# Reading a minibinder's interface with a JAB domain

The starting design is a helical minibinder of 94 residues, modelled with its fourth and fifth helices lying against a JAB domain-containing protein from Nitrososphaerota.

Target sequence: MMVKKVILPSKVADSLLEMAKLAYPLEMLALLRGKKKGDGVYIEELLFAPLSEHSGSSVYFRLDLLPMDFTIVGLAHSHPSGIPKPSLDDLYNFIGRVMLILIPPFSSYRDIYAFNSDGKSLSIVIEP

Starting design: MKTLKEEVLEQAKVFPKKEVEKAVDEFLEAFGKLLGKPPEELTPETLSKLSLKELNKVMRELMKKAKGILARQIVRAVFFNFFIAIEDYREAQQ

Here is the predicted structure of the unmutated complex.
């Protein structure tokens, strides 16, 4: 069944917004742990993304060295630029089933956007 | 009816097709050796017989051969589409 929505607990959404604020003007990056059920991807936790230092692709380098497992459903990152859409490079860096993009001012759930691997928008359902 | 290779090519279409085809062929060759099957006979059902450890070992082997950032991105993208195909097969069996 094709994924149409991301189910995001409010506590995870709040954590993402806070992490993005703390990192600004630098990009924030987190792995999303969860599971797919039907047409929804259910986010359960944030996982720490590996630190890197090299060219702008260092995140890929470290993810290439880590074993993948079925609980990693996607990636979240911020766009300090405020562009609420994935770049081509973001799509090249895509992992899992969903990508979340957060934009300034990182102050409401409307600052969070979700996409599939084709860069098409997914709806977000916030759960208390 | 689409083959597994055709499905992966469609799902990874943001990448250059020739490079994706090469990566898919390499993964199917490696998976086929583990299963004792020709690559063209592999399906989500047959791949689901591999352990997570075996699946990740193949990914790491091909990742080590990849030269440059784009090649490594393609290997990961192709591998992840095999993961998704296995998971979608398992969901459909429930």
């Amino acid at each position: 069944m094709m994924v149409k929505k991301v189910i995001l607990p409010s506590k995870v959404a709040d954590s993402l917004l806070e992490m993005a604020k703390l990192a600004y003007p630098l990009e924030m990056l987190a792995l999303l742990r969860g599971k797919k059920k039907g047409d929804g991807v259910y986010i359960e936790e944030l996982l720490f993304a590996p630190l890197s230092e090299h060219s702008g692709s260092s995140v890929y380098f470290r993810l290439d060295l880590l074993p993948m497992d079925f609980t990693i459903v996607g990636l979240a990152h911020s766009h300090p630029s405020g562009i609420p859409k994935p770049s081509l490079d973001d799509l090249y860096n895509f992992i899992g089933r969903v990508m979340l993009i957060l934009i300034p001012p990182f102050s409401s759930y409307r600052d969070i956007y979700a996409f599939n691997s084709d860069g098409k928008s997914l709806s977000i359902v916030i759960e208390p | 009816m689409k083959t597994l290779k055709e499905e992966v090519l469609e799902q990874a279409k943001v990448f250059p097709k020739k490079e994706v085809e090469k990566a898919v062929d390499e993964f199917l060759e490696a998976f086929g050796k583990l299963l004792g099957k020709p690559p063209e006979e592999l399906t989500p059902e047959t791949l689901s017989k591999l352990s997570l450890k075996e699946l990740n070992k193949v990914m790491r082997e091909l990742m080590k051969k990849a030269k440059g950032i784009l090649a490594r991105q393609i290997v990961r993208a192709v591998f992840f589409n095999f993961f998704i195909a296995i998971e979608d097969y398992r969901e459909a069996q429930q």

Helix 4 sets L52, N56 and M63 along the target stretch from D64 to D69. On helix 5, Q73 and R76 meet target N93 and D64, F80 and F83 gather around target M68, and D88 and E91 pair with target R97 and K36. A binder loop rests V14 and F15 against target Y92.

Every structure and binding outcome here is a computed prediction, not a measurement. Each round is compared with the parent sequence, the best design up to that point, and all substitutions are in the binder.

## Round 1: L52N/F80Y

True or false: L52N/F80Y strengthens predicted binding. False; it gets weaker.

In the parent sequence, L52 leans on target D69, and F80 nestles among target M68, I95 and G96. Both substitutions add polarity to nonpolar side chains, which may be costly, but the variant cannot be placed reliably and neither can be singled out. The pair is dropped.

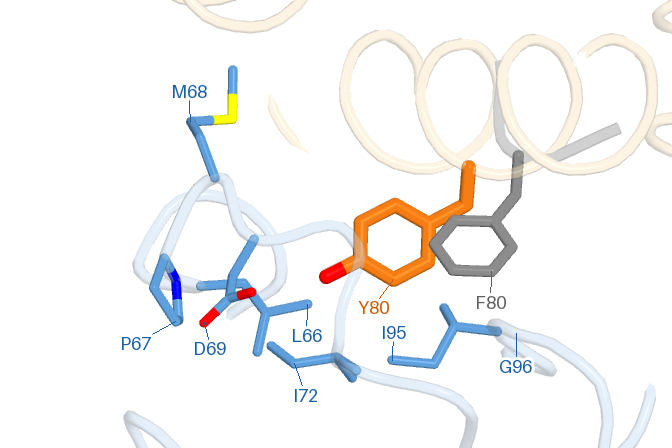
F80Y near target M68, I72, I95 and G96, with the old side chain gray, the new one orange and target residues blue. In every panel, a dashed line is a polar contact in that particular model; the description keeps to bonds found in a majority of the models.

## Round 2: L70Q/Q73R

Is L70Q/Q73R deleterious to binding? No, it is predicted to be advantageous.

Binder position 70 only grazes target Y92 before and after. R73 gives up glutamine's contact with target Y60, keeps the contact with Y92 and hydrogen bond to N93, and adds a salt bridge to D89. That charge pairing is a plausible explanation, though the substitutions are not tested separately. Both enter the parent sequence.

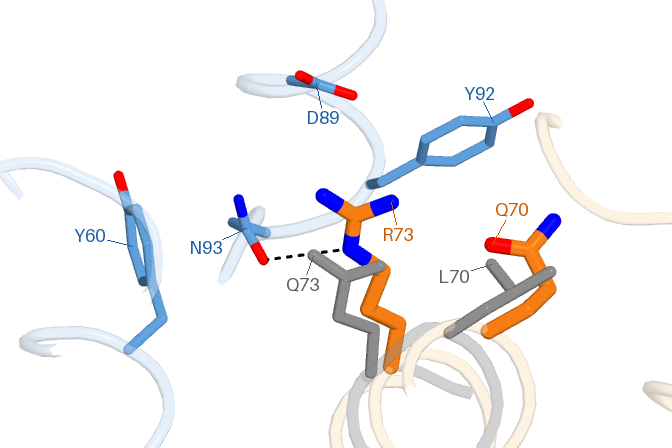
L70Q/Q73R with target Y60, D89, Y92 and N93.

## Round 3: R76Y

Is R76Y affinity-enhancing, affinity-reducing or neutral? It is predicted to be strongly affinity-reducing.

Binder R76 forms a salt bridge with target D64, hydrogen-bonds to N93 and the Y60 backbone, and lies against I95. The tyrosine variant has no dependable pose. A rigid, neutral ring probably cannot replace arginine's charge and spread of hydrogen-bond donors, and R76 stays.

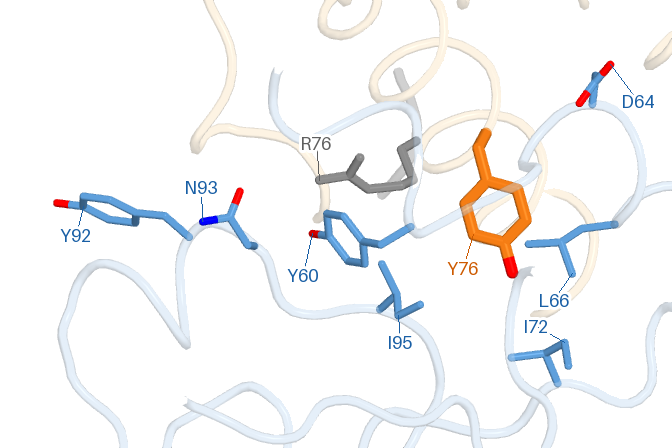
R76Y among target Y60, D64, N93 and I95.

## Round 4: N56M/Q70I/I84Y/E87L

If you ordered N56M/Q70I/I84Y/E87L, should you expect better or worse binding? Much worse, by prediction.

In the parent sequence, N56 hydrogen-bonds to the target's M68 backbone, Q70 brushes target Y92, and I84 and E87 touch target R97 and F70. Methionine's side chain cannot donate that hydrogen bond, but with four changes and no trustworthy pose, the cause remains open. None is kept.

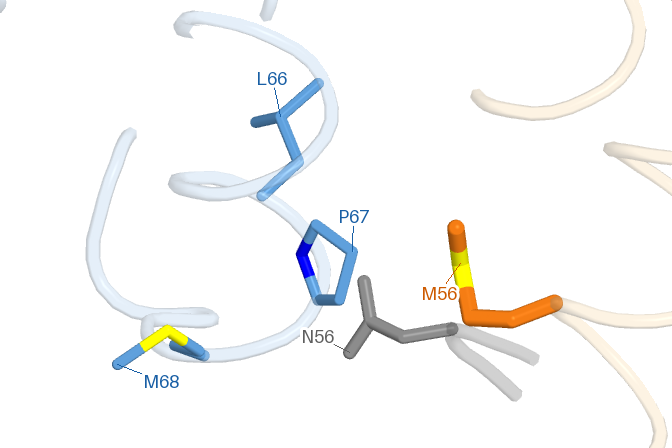
N56M beside target L66, P67 and M68.

## Round 5: Q70F/R76Q

True or false: Q70F/R76Q tightens modelled binding. False; it weakens sharply.

Binder F70 makes fuller contact with target Y92 than glutamine does, and binder M59 picks up target L63. However, Q76 also merely rests against L63, losing arginine's links to target Y60, D64, N93 and I95. As in round 3, losing that network is the likely problem. The parent sequence stands.

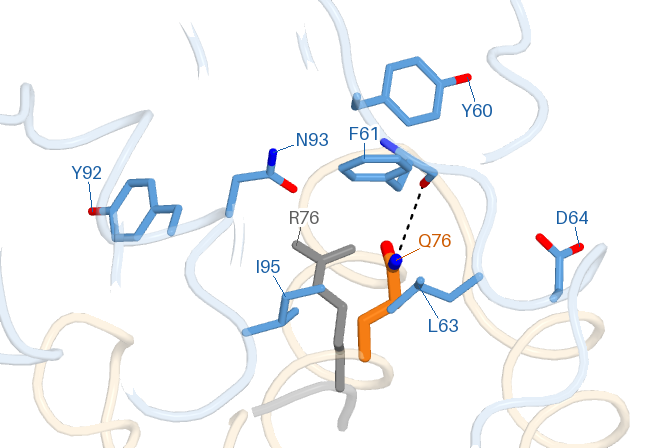
R76Q with target Y60, L63, D64, N93 and I95.

## Round 6: R73M

Does R73M harm binding? Yes, the predicted harm is large.

Binder R73 lies along target Y92 while bonding to D89 and N93. Methionine is also long and flexible, but lacks the charged, hydrogen-donating tip. No reliable arrangement emerges for the variant, so the importance of that tip is an inference. R73 is retained.

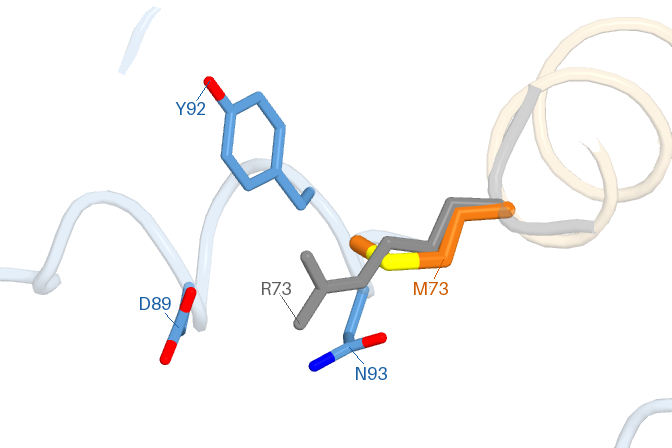
R73M laid onto the parent sequence's pose, with target D89, Y92 and N93.

## Round 7: R90I

Does R90I raise affinity, lower it or leave it alone? It lowers predicted affinity.

Binder R90 rests against target F70, a contact isoleucine does not sustain, perhaps because it is too short. The salt bridge from binder R76 to target D64 also disappears, a distant effect that the local contacts do not explain. The substitution is set aside.

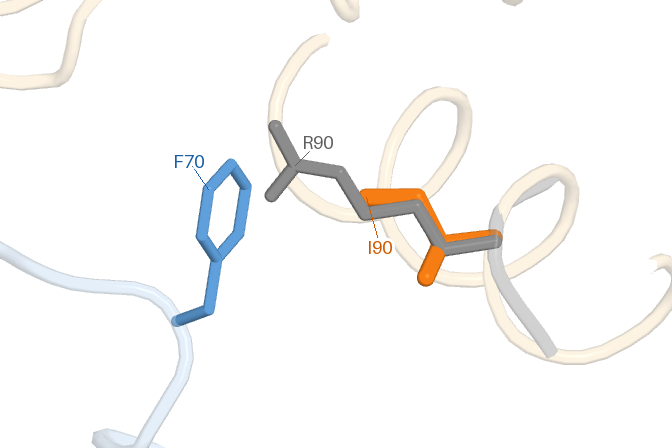
R90I and target F70.

## Round 8: L52I/I84D

Suppose you are considering L52I/I84D: would it bind better or worse than the parent sequence? Worse; predicted binding drops.

Binder position 52 keeps target F70 but trades D69 for M68. D84 adds a salt bridge to target R97, which isoleucine simply touches, and binder D88 gains one to target K36. These attractive-looking contacts do not explain the decline, and neither substitution goes forward.

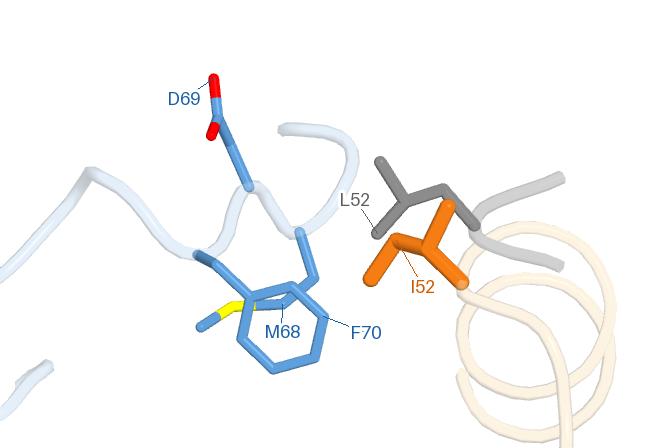
L52I beside target M68, D69 and F70.

## Round 9: K13L/R73M/E87Y/E91S

True or false: K13L/R73M/E87Y/E91S improves computed binding. False; it becomes far weaker.

Each substitution removes a charge. Binder K13 skims target D118 and E87 touches target F70, while R73 and E91 hold salt bridges to target D89 and K36. The variant's placement is uncertain. R73M is damaging alone and could be enough here, so we learn little about the others. All are discarded.

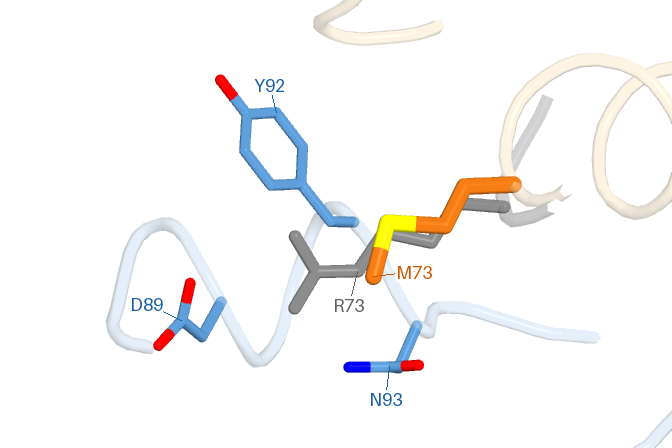
R73M near target D89, Y92 and N93.

## Round 10: F15M/N56M

Is F15M/N56M deleterious? Yes, predicted binding suffers badly.

Binder F15 sits against target Y92, while N56 touches target P67 and hydrogen-bonds to the M68 backbone. The methionines remove an aromatic ring and a hydrogen-bond donor. Either loss could matter, and there is no credible pose to inspect. The parent sequence is unchanged.

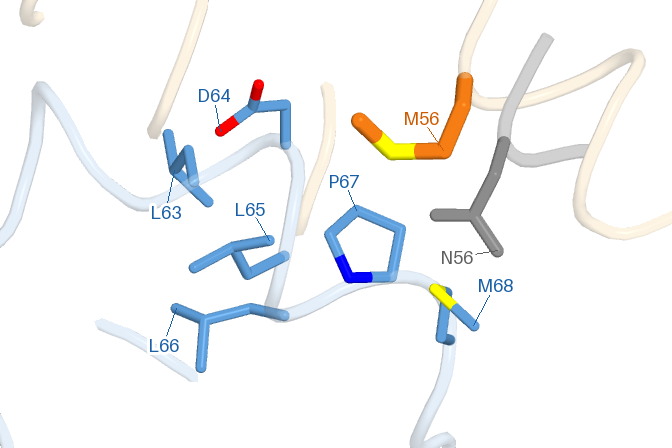
N56M along the target stretch from L63 to M68.

## Round 11: M59R

How would you categorise M59R: enhancing, reducing or neutral? Affinity-enhancing, in the prediction.

Binder M59 hardly reaches target D64, whereas arginine hydrogen-bonds to the backbone of D64 and L66. Backbone carbonyls left free where a helix gives way to a loop are natural partners for arginine's donors, which probably explains the gain. R59 joins the parent sequence.

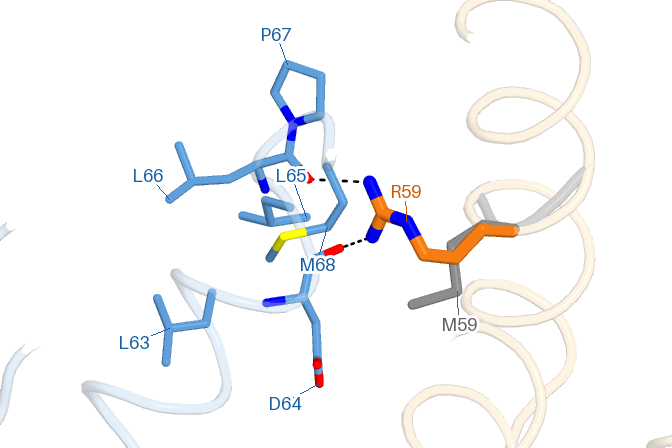
M59R with target D64, L66 and neighbouring residues.

## Round 12: F80Y

Would an order for F80Y get you a stronger or a weaker binder? It is expected to be weaker.

Both rings contact target M68, I72, I95 and G96, so the partners alone do not account for the difference. Tyrosine's hydroxyl may crowd this largely nonpolar pocket, or shed water without gaining a hydrogen bond. F80 stays.

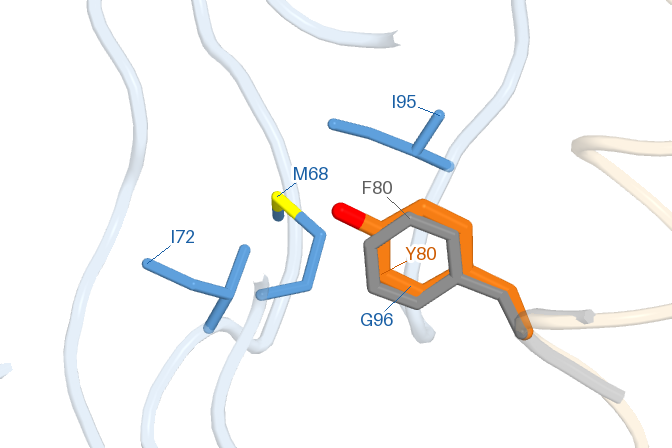
F80Y among target M68, I72, I95 and G96.

## Round 13: F83L

True or false: F83L strengthens predicted binding. True, it improves.

Binder F83 touches target M68, D69 and F70, while leucine keeps only F70. The improvement is not evident from the contacts, though a smaller hydrophobic side chain might sit more comfortably against this loop. L83 is carried forward.

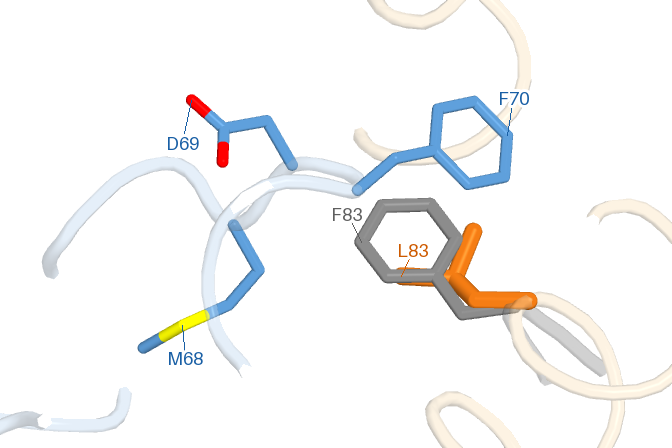
F83L beside target M68, D69 and F70.

## Round 14: I84D/I86W

Is I84D/I86W detrimental to modelled binding? Yes, severely.

D84 again pairs with target R97, but W86 fails to hold isoleucine's contact with target F70. Elsewhere, binder K13 gains a link to target D118, and D88 to target M1 and K36. Meanwhile binder R73, R76 and F80 lose their respective interactions with target D89, N93 and I72. The interface seems to trade central contacts for peripheral ones, and the pair is rejected.

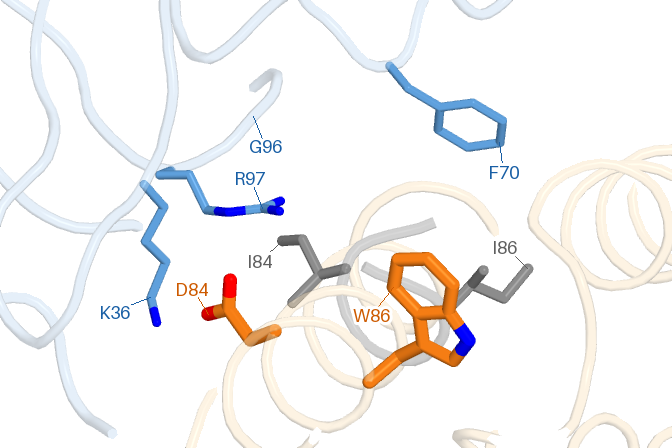
I84D/I86W with target K36, F70, G96 and R97.

## Round 15: E87F/E91H

Is E87F/E91H affinity-enhancing, affinity-reducing or neutral? It greatly reduces computed affinity.

In the current parent sequence, E87 forms a salt bridge with target R97, while E91 pairs with target K36 and hydrogen-bonds to the G38 backbone. The variant cannot be positioned with confidence. Removing negative charge opposite this basic patch is a likely cause, and both glutamates remain.

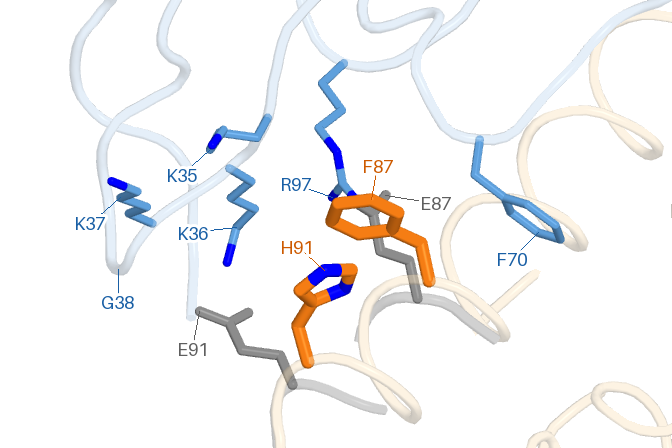
E87F/E91H near target K36, G38, F70 and R97.

## Round 16: R59F/F80Q

If R59F/F80Q were up for ordering, would you expect it to bind better or worse? Worse; predicted binding falls steeply.

F59 leans on target D64 but loses arginine's backbone hydrogen bonds and contact with M68. Q80 hydrogen-bonds to the target's G96 backbone but gives up M68, I72 and I95, and binder R76 also loses I95. Each site plausibly receives chemistry better suited to the other. Neither substitution is kept.

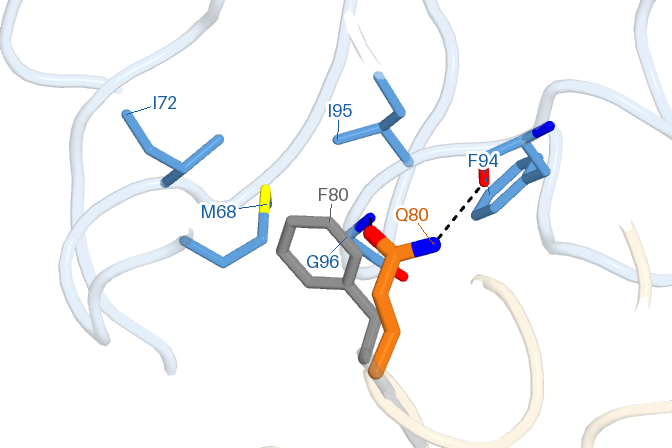
F80Q with target M68, I72, I95 and G96.

## Round 17: Q11G/K18E/K64R/I84N

True or false: Q11G/K18E/K64R/I84N tightens modelled binding. True, it gets stronger.

Binder position 11 still only brushes target S117, and positions 18 and 64 make no lasting contact before or after. N84 keeps isoleucine's contact with target R97 and adds backbone-mediated hydrogen bonds with G96 and R97. Binder K13 and D88 also gain salt bridges to target D118 and K36. I84N makes the most visible difference, but the credit belongs to the set, and all four are adopted.

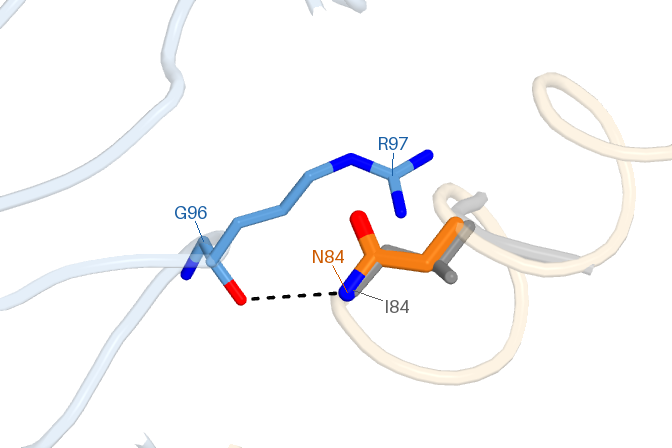
I84N beside target G96 and R97.

## Round 18: D88W

Is D88W deleterious to binding? Yes, the predicted loss is large.

Binder D88 forms salt bridges with target K36 and R97. Tryptophan instead lies against target M1 and K36. A broad, neutral surface apparently cannot replace a negative charge between these basic residues, and D88 stays.

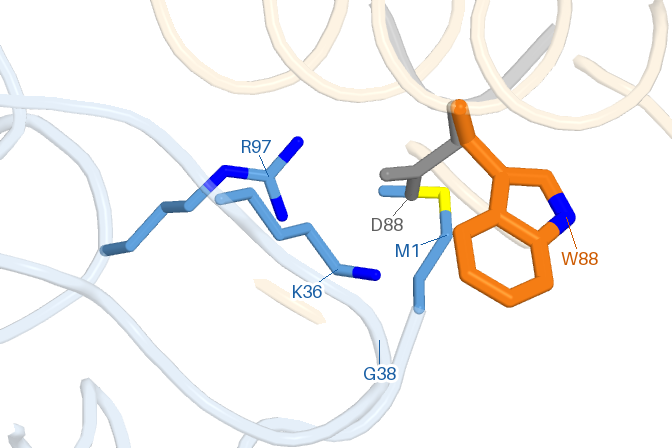
D88W with target M1, K36, G38 and R97.

## Round 19: N84D

Does N84D enhance affinity, reduce it or make no difference? It reduces predicted affinity.

Aspartate keeps the contact and backbone hydrogen bond with target R97 and adds a salt bridge, but loses the hydrogen bond to the G96 backbone. Unlike asparagine, its side chain cannot donate to a carbonyl. Designs carrying D84 also trail those with isoleucine in rounds 8 and 14, so stripping water from a charge here may cost more than the salt bridge repays. N84 is retained.

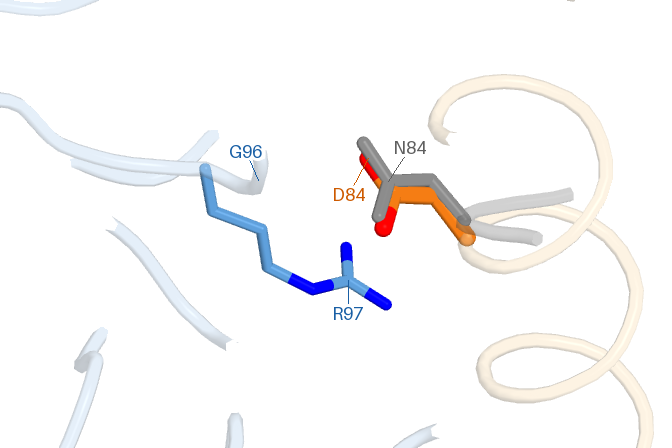
N84D beside target G96 and R97.

## The resulting design

The best design is the one from round 17, carrying Q11G/K18E/M59R/K64R/L70Q/Q73R/F83L/I84N. It is predicted to bind far better than the start, and its interface is modelled with confidence.

Final sequence: MKTLKEEVLEGAKVFPKEEVEKAVDEFLEAFGKLLGKPPEELTPETLSKLSLKELNKVRRELMRKAKGIQARRIVRAVFFNFLNAIEDYREAQQ

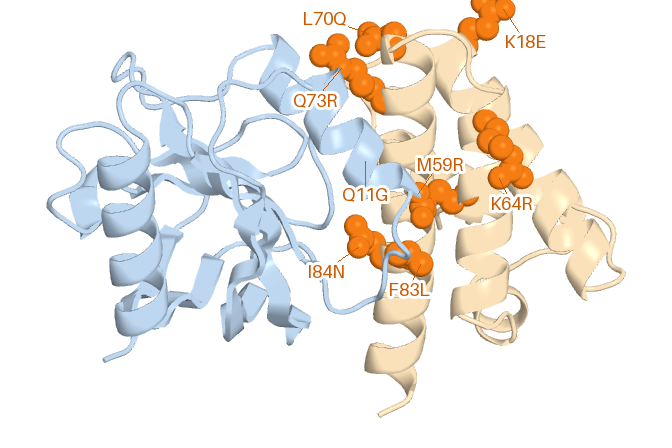
The whole final complex, with the target pale blue, the binder pale orange and side chains that differ from the start as orange spheres.

## What this target wants from a binder

The predictions favor arginines facing the target's acidic residues and free backbone carbonyls: binder R73 at target D89 and N93, R76 at target D64, and R59 at the backbone of target D64 and L66. Each is supported by a single-substitution comparison. Binder N56 adds a backbone hydrogen bond nearby and F15 covers target Y92, though neither is tested alone.

In the middle, they favor nonpolar side chains that fit: phenylalanine at binder position 80 among target M68, I72 and I95, and leucine over phenylalanine at 83. Beside target F70, the long arginine at binder position 90 does better than isoleucine.

Facing target K36 and R97, they favor aspartate at binder position 88 and, on evidence from combined substitutions, glutamates at 87 and 91. Position 84 is the exception, where neutral asparagine can reach the target's G96 backbone and outperforms aspartate.

The predictions argue against removing the interface arginines, adding polarity at 80, placing aspartate at 84 or replacing the acidic end of helix 5 with aromatic rings. They also counsel against judging a substitution by the contacts it adds, since a new salt bridge can accompany weaker modelled binding, and a smaller side chain can improve it.